Substitutions in a minibinder against a Planctomycetota HDOD protein

The target was an HDOD domain-containing protein from Planctomycetota, and the sequence used may represent just one of its domains. The site was a helical surface where exposed hydrophobic side chains lay among polar and positively charged ones. All structures and outcomes described here came from model predictions, and none from an experiment.

Target sequence: MAVSSIFRQPRKPKILRSELNQFIIMLRASDVSLIQFGQAIAKHPVVLKQILRTANSSLTGSAVEITEASHAVLFLGTNRVIFLLNTLPPEIIEEDLLSDGDSVVKKT

Starting binder, 76 residues: SYYDNWIKIIALLLKLPEPGKEDQIELELENISIERVEKMAKFLIRKFKEVFGVNTELKLKRESPSKIILTLKTSN

Predicted complex (target, then binder):
């Protein structure tokens, strides 16, 4: 049965710095698509969990739980979500490795 | 825990009203020193200023061996 392997979805515990920057650019665009943002963030469940936990923690006394990143943007506004993206714990951010940069940087 | 303290400080920053208002939260020092909490808070305050252009003052007060009170006050 393939169901158990599907339920153990591949994790992306870290997000590349470049991906984070693209999300911030997306949120700052005048024509931002919150659906596209939410779908893209969902590929990074640790980042999504951080956004949702923090958004819900800022809502004292609320009975409504935010369960999607697009809803976090609608409730908090793009600037607060950008702040959350800028304040992710360092251990979940992976710095990009440039293959061309690696070969160029090596001079010995 | 460290991660829980991180989230609590961010949530407090996001709750602060416009300038002149302050709020506080109690943090547990289970596996983290007060010095690390200060470094964490200063980093988050700096990022908050970069995004919102708002200065935030930090005060830390030890409440007990395992607890501190973290106070944030938004200025301009």
């Amino acid at each position: 049965m393939a169901v158990s392997s599907i339920f153990r979805q591949p994790r992306k515990p870290k997000i590349l710095r470049s991906e984070l920057n693209q999300f911030i650019i997306m949120l700052r665009a005048s024509d931002v698509s919150l659906i596209q943002f939410g779908q893209a963030i969902a590929k990074h469940p640790v980042v999504l969990k951080q956004i949702l936990r923090t958004a819900n923690s800022s809502l004292t006394g609320s009975a409504v739980e935010i369960t999607e990143a697009s809803h976090a943007v609608l409730f908090l506004g793009t600037n607060r979500v950008i702040f959350l993206l800028n304040t992710l714990p360092p251990e979940i951010i992976e710095e990009d490795l440039l293959s061309d940069g690696d070969s160029v940087v090596k001079k010995t | 825990s460290y991660y829980d303290n991180w989230i609590k400080i961010i949530a407090l920053l996001l709750k602060l009203p416009e300038p002149g208002k302050e709020d506080q939260i109690e943090l547990e020092l289970e596996n983290i020193s007060i010095e690390r909490v200060e470094k964490m808070a200063k980093f988050l305050i700096r990022k908050f200023k970069e995004v919102f252009g708002v200065n935030t003052e930090l005060k830390l007060k030890r409440e007990s061996p395992s607890k501190i009170i973290l106070t944030l006050k938004t200025s301009n």

One side of the site included target residues K49, Q50, R53, T54, S57 and S58, and the other L76, N79, R80, F83, L84, N86 and T87. The binder's first helix ran across both, from Y3 near the target's Q50 to L14 near its R80. The second helix set L44, K47, F48, V51 and F52 against the stretch around the target's F83 and T87. This design was the first baseline, and each mutant was made from, and compared with, the best design up to that point.

W6Q, in the binder's first helix, brought no appreciable change from the baseline in predicted binding. The tryptophan had lain against target residues T87, L88, P89 and P90 and formed a hydrogen bond to the T87 backbone. Glutamine kept that bond and gave up the packing, while the binder's Y3 found a hydrogen bond to the target's E91. The large ring therefore seemed dispensable, perhaps because other contacts compensated. The substitution was not kept.

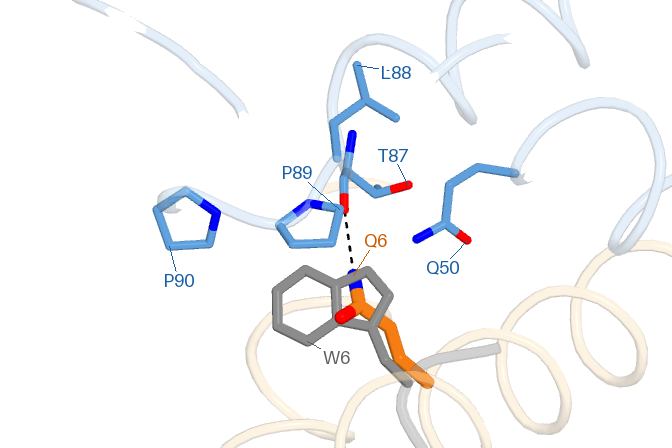
W6Q beside target residues Q50, T87, L88, P89 and P90, with the old side chain in gray, the new one in orange and the target's residues in blue. In every panel, a dashed line is a polar contact in that particular model; the text counts only contacts that most of the models share.

The consequence of Y3F, L14K and F52W together was greatly weakened predicted binding. The mutant could not be placed reliably on the target, so its contacts were unknown. Y3F removed the hydroxyl of a tyrosine that had been hydrogen bonded to the target's Q50. L14K put a positive charge where leucine had met the target's R80, F83 and L84, and F52W enlarged a ring next to the same arginine and phenylalanine. Any of these could have contributed, and the baseline stood.

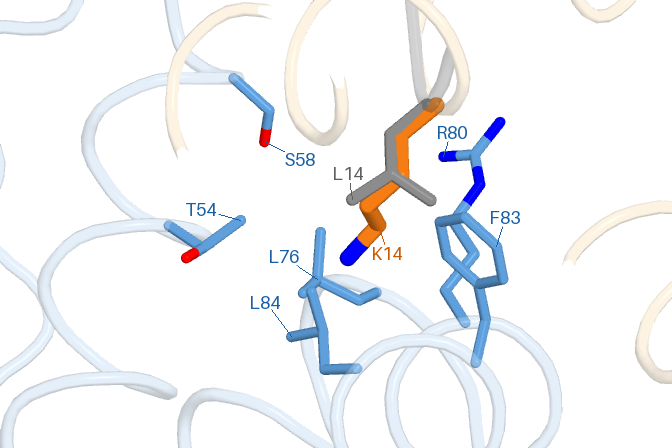
L14K, with the mutant laid onto the baseline's pose, among target residues T54, S58, L76, R80, F83 and L84.

Y3H, L14E and F48M together appeared, in the prediction, to impair binding. The position of this mutant was also uncertain. A glutamate at binder position 14 might in principle have paired with the target's R80, but it also brought charge to the hydrophobic F83 and L84. With the tyrosine near the target's Q50 and an aromatic partner of its F83 replaced at the same time, the cause could not be isolated. None of the three was retained.

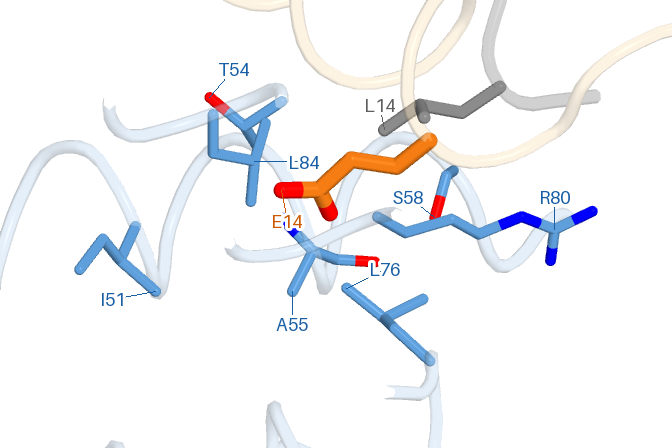
L14E, with the mutant laid onto the baseline's pose, among target residues I51, T54, A55, S58, L76, R80 and L84.

Between the baseline and the L13V mutant, the better predicted binder was the baseline. The binder's L13 had only grazed the target's F83, yet with valine there the model found no dependable arrangement of the complex. So light a contact hardly explained the result. Valine is shorter and less favorable in helices than leucine, and may have unsettled the first helix. Leucine stayed.

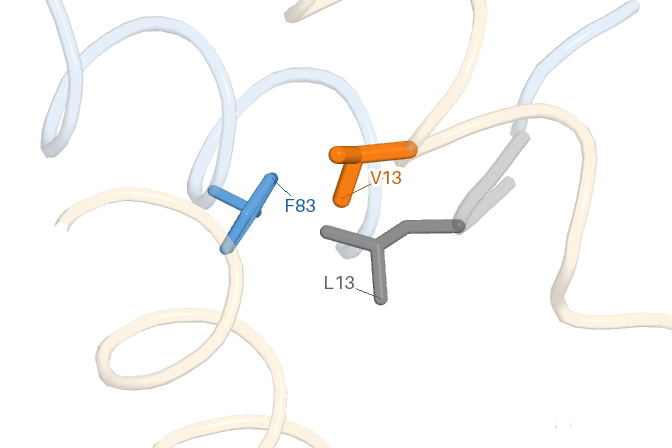
L13V near the target's F83.

Under I10Y, F43I and L44I, predicted affinity fell sharply. The binder's I10 had sat in the middle of the interface against target residues T54, F83 and T87. In the second helix, L44 had rested on the target's T87 and F43 had brushed its N86. No trustworthy pose emerged for the mutant. Tyrosine may have been too bulky for the central position, or the two beta-branched isoleucines may have disturbed their helix. The set was discarded.

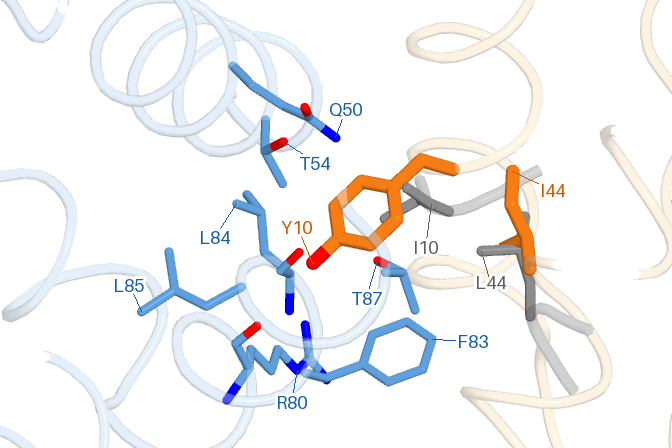
I10Y and L44I with target residues Q50, T54, F83, L84, L85 and T87.

The I10E mutant came out about level with the baseline in predicted affinity. Glutamate still lay against the target's T54 and F83, and it formed hydrogen bonds to T54 and T87. A charge is usually costly inside an interface, but threonine hydroxyls make good partners for a carboxylate and plausibly offset that cost here. With nothing gained, the baseline kept its isoleucine.

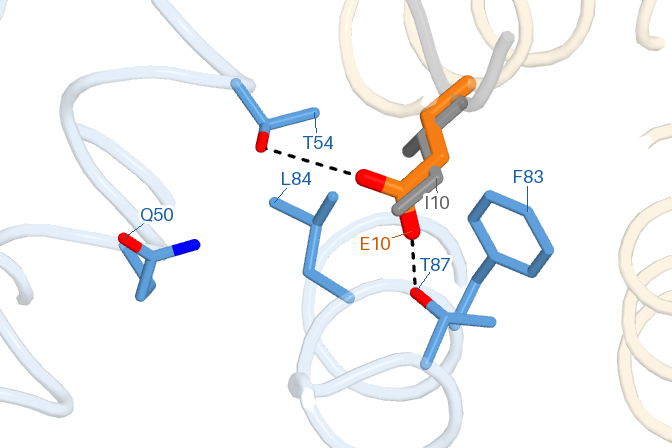
I10E among target residues Q50, T54, F83, L84 and T87.

D4V, near the start of the first helix, left predicted binding essentially unchanged. The binder's aspartate had formed a salt bridge with the target's R53, whereas valine made no lasting contact with the target. Salt bridges open to water often contribute little, since both partners are well solvated when apart, and that may have been the case here. D4 remained in the baseline.

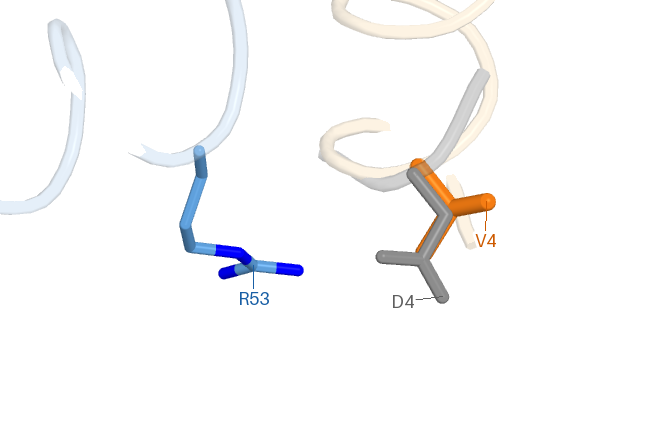
D4V beside the target's R53.

F52R, in the second helix, severely weakened predicted binding. The binder's phenylalanine had nestled against target residues N79, R80 and F83, and the arginine mutant had no well-defined place on the target. Because this was a single substitution, the loss could be assigned to position 52. The likely cost was the flat hydrophobic surface that had covered the target's F83 and the stem of R80, possibly compounded by repulsion between the two arginines. It was not adopted.

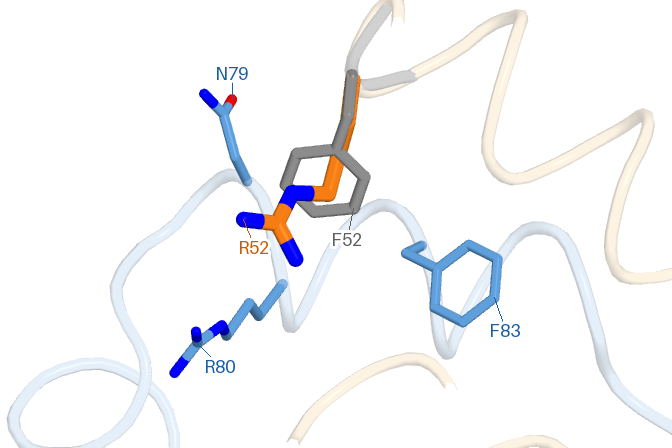
F52R, with the mutant laid onto the baseline's pose, near target residues N79, R80 and F83.

L44A, also in the second helix, appeared to improve predicted binding by a large margin. Leucine had pressed against the target's T87, while alanine made only glancing contact with T87 and F83. New contacts arose elsewhere: the binder's K47 reached the target's F83, its I7 reached T54, and its Y2 formed a hydrogen bond to E91. The smaller side chain may have let both helices settle more snugly, and alanine also favors helical structure. This mutant became the baseline.

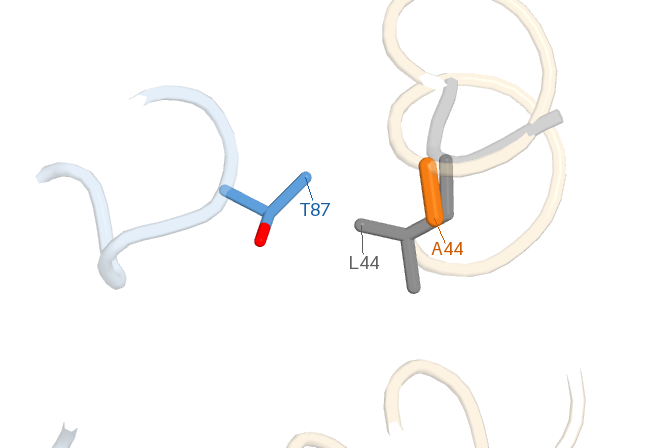
L44A beside the target's T87.

Of the new baseline and its I10L mutant, the mutant was predicted to bind better. Leucine kept contact with the target's F83 and T87 and exchanged T54 for Q50 and L84. The binder's W6 gained a hydrogen bond to the target's Q50 and its Y3 came against K49, although the contacts of Y2 with E91 and of W6 with L88 lapsed. Since leucine and isoleucine are the same size, the gain probably reflected shape, with a branch farther from the backbone fitting this spot better. I10L was carried forward alongside L44A.

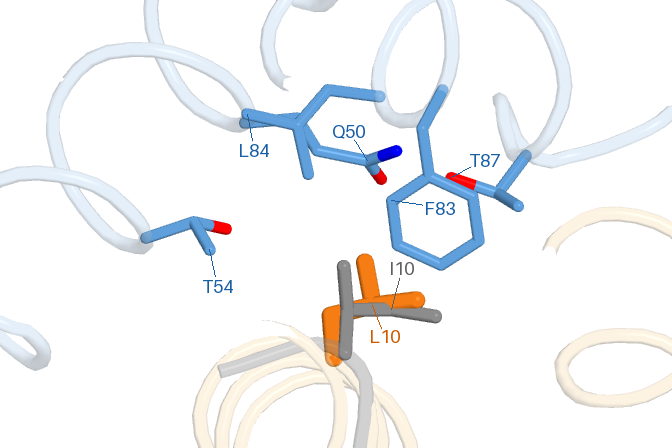
I10L among target residues Q50, T54, F83, L84 and T87.

With F43W, computed affinity dropped steeply. In this baseline the binder's F43 had touched V104, near the end of the target chain, and tryptophan lay against the target's T87 instead. The hydrogen bond from the binder's W6 to the target's Q50 disappeared, as did the contact of its K47 with N86. Added bulk near T87 may have pushed the binder out of register, a reading consistent with the benefit of trimming the adjacent position 44. Phenylalanine was retained.

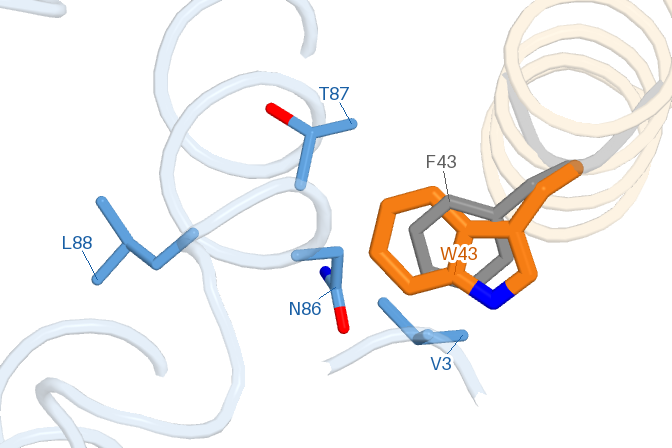
F43W, with the earlier binder laid onto the mutant's pose, near target residues V3, N86, T87 and L88.

M40E, in the second helix, gave a loss of predicted affinity. Neither methionine nor glutamate held a persistent contact with the target. The differences lay in the first helix, where the binder's Y3 left the target's K49, its I7 left Q50, and its W6 lost the hydrogen bond to the T87 backbone. The effect was presumably indirect, and the contacts did not reveal how it arose. The baseline was unchanged.

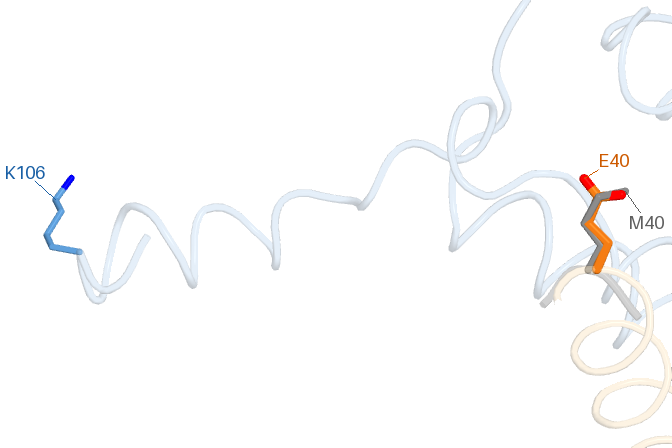
M40E with the target's K106.

P17T, M40E and F48H together were a predicted improvement on the baseline. In the loop after the binder's first helix, P17 had stayed clear of the target, and threonine now formed a hydrogen bond to the target's R80. Histidine at binder position 48 kept a ring against the target's F83, and E40 again made no regular contact. The binder's L14 extended its contacts to the target's L76, while its W6 lost the bond to the T87 backbone. Since M40E alone had been unfavorable, the gain probably came from one or both of the others, but no mutant separated them. All three entered the baseline.

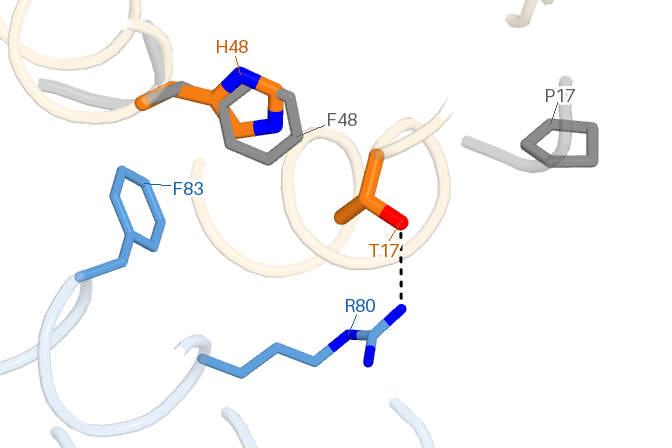
F48H and P17T with target residues R80 and F83.

The predicted consequence of Y3G, L14M and H48D was much weaker binding. The mutant could not be positioned with any certainty. Glycine removed the side chain that had met the target's K49, and aspartate replaced a ring beside its F83 with a short, charged group. Methionine was a milder change, but it displaced a leucine surrounded by target residues T54, L76, R80, F83 and L84. Their individual effects were unresolved, and none was kept.

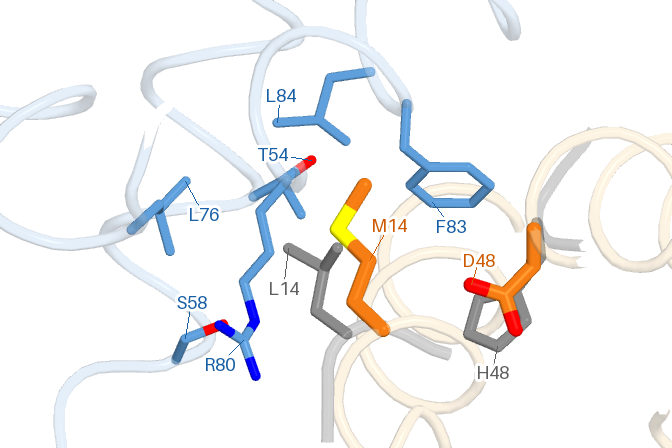
L14M and H48D, with the mutant laid onto the baseline's pose, among target residues T54, S58, L76, R80, F83 and L84.

A11Q, L14Q and F52T together appeared to impair modelled binding badly. Here too the binder's placement was unreliable. Its A11 had skimmed the target's T54, S57 and S58, where glutamine may have lacked room. The other two substitutions made polar the side chains that had flanked the target's R80 and F83. A loss of hydrophobic cover was a plausible explanation, though it could not be pinned on one position. The baseline again stood.

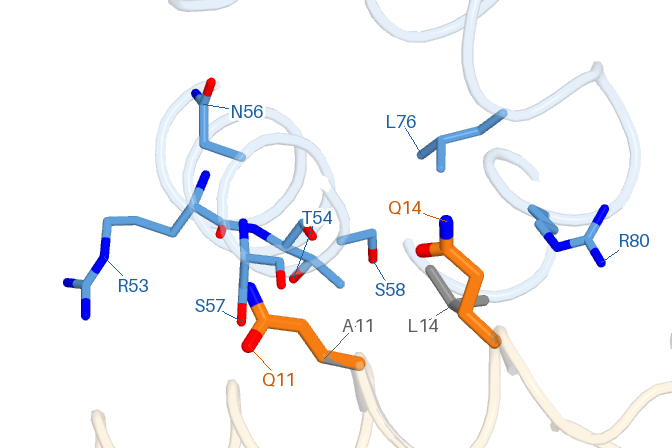
L14Q and A11Q, with the mutant laid onto the baseline's pose, near target residues R53, T54, N56, S57, S58, L76 and R80.

Against the F52A mutant, the baseline was by far the better predicted binder. Alanine removed the ring that had lain against the target's N79, R80 and F83, and no convincing complex resulted. Unlike arginine at this position, it introduced no charge, which suggested that losing the phenylalanine was damaging in itself. The ring may have supported the binder's own fold as well as the interface. F52 was kept.

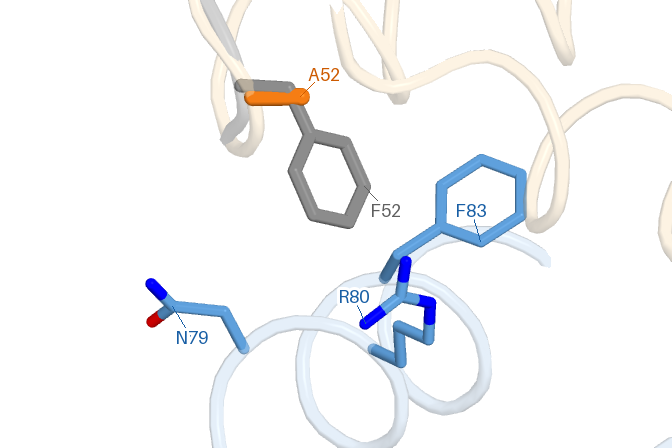
F52A, with the mutant laid onto the baseline's pose, near target residues N79, R80 and F83.

The best design overall carried I10L, P17T, M40E, L44A and F48H. It was predicted to bind far better than the starting design, and its interface was modelled with confidence.

Final binder: SYYDNWIKILALLLKLTEPGKEDQIELELENISIERVEKEAKFAIRKHKEVFGVNTELKLKRESPSKIILTLKTSN

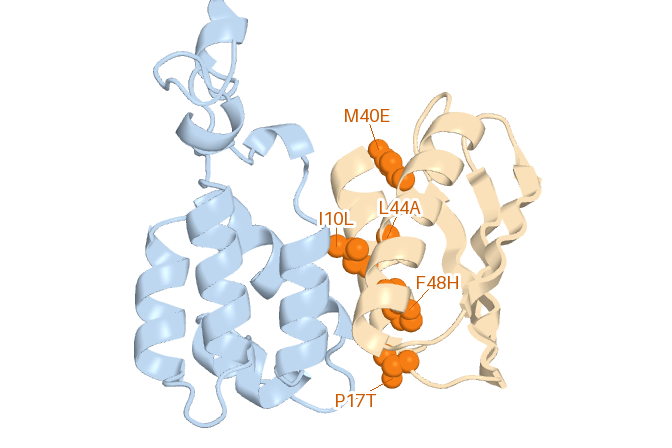
The whole final complex, with the target in pale blue, the binder in pale orange and the side chains that differ from the start as orange spheres.

The predictions favored a binder that enclosed the target's F83 from both helices, using L10, L13 and L14 on one side and K47, H48, V51 and F52 on the other. Phenylalanine at binder position 52 had the firmest support, and leucine was preferred to isoleucine at 10 and to valine at 13. Leucine also looked the safest choice at 14, although it was only ever replaced alongside other substitutions. Near the target's T87, the predictions favored a small side chain at binder position 44 and phenylalanine over tryptophan at 43. A hydrogen-bonding residue at 17 facing the target's R80 and a histidine at 48 were favorable only as part of a group, while the W6 ring and the D4 salt bridge could each be given up in the starting design at little predicted cost. The changes to avoid were added bulk at 43, glutamate at 40 on its own, shortening of L13 and, above all, loss of the phenylalanine that lay against the target's R80 and F83.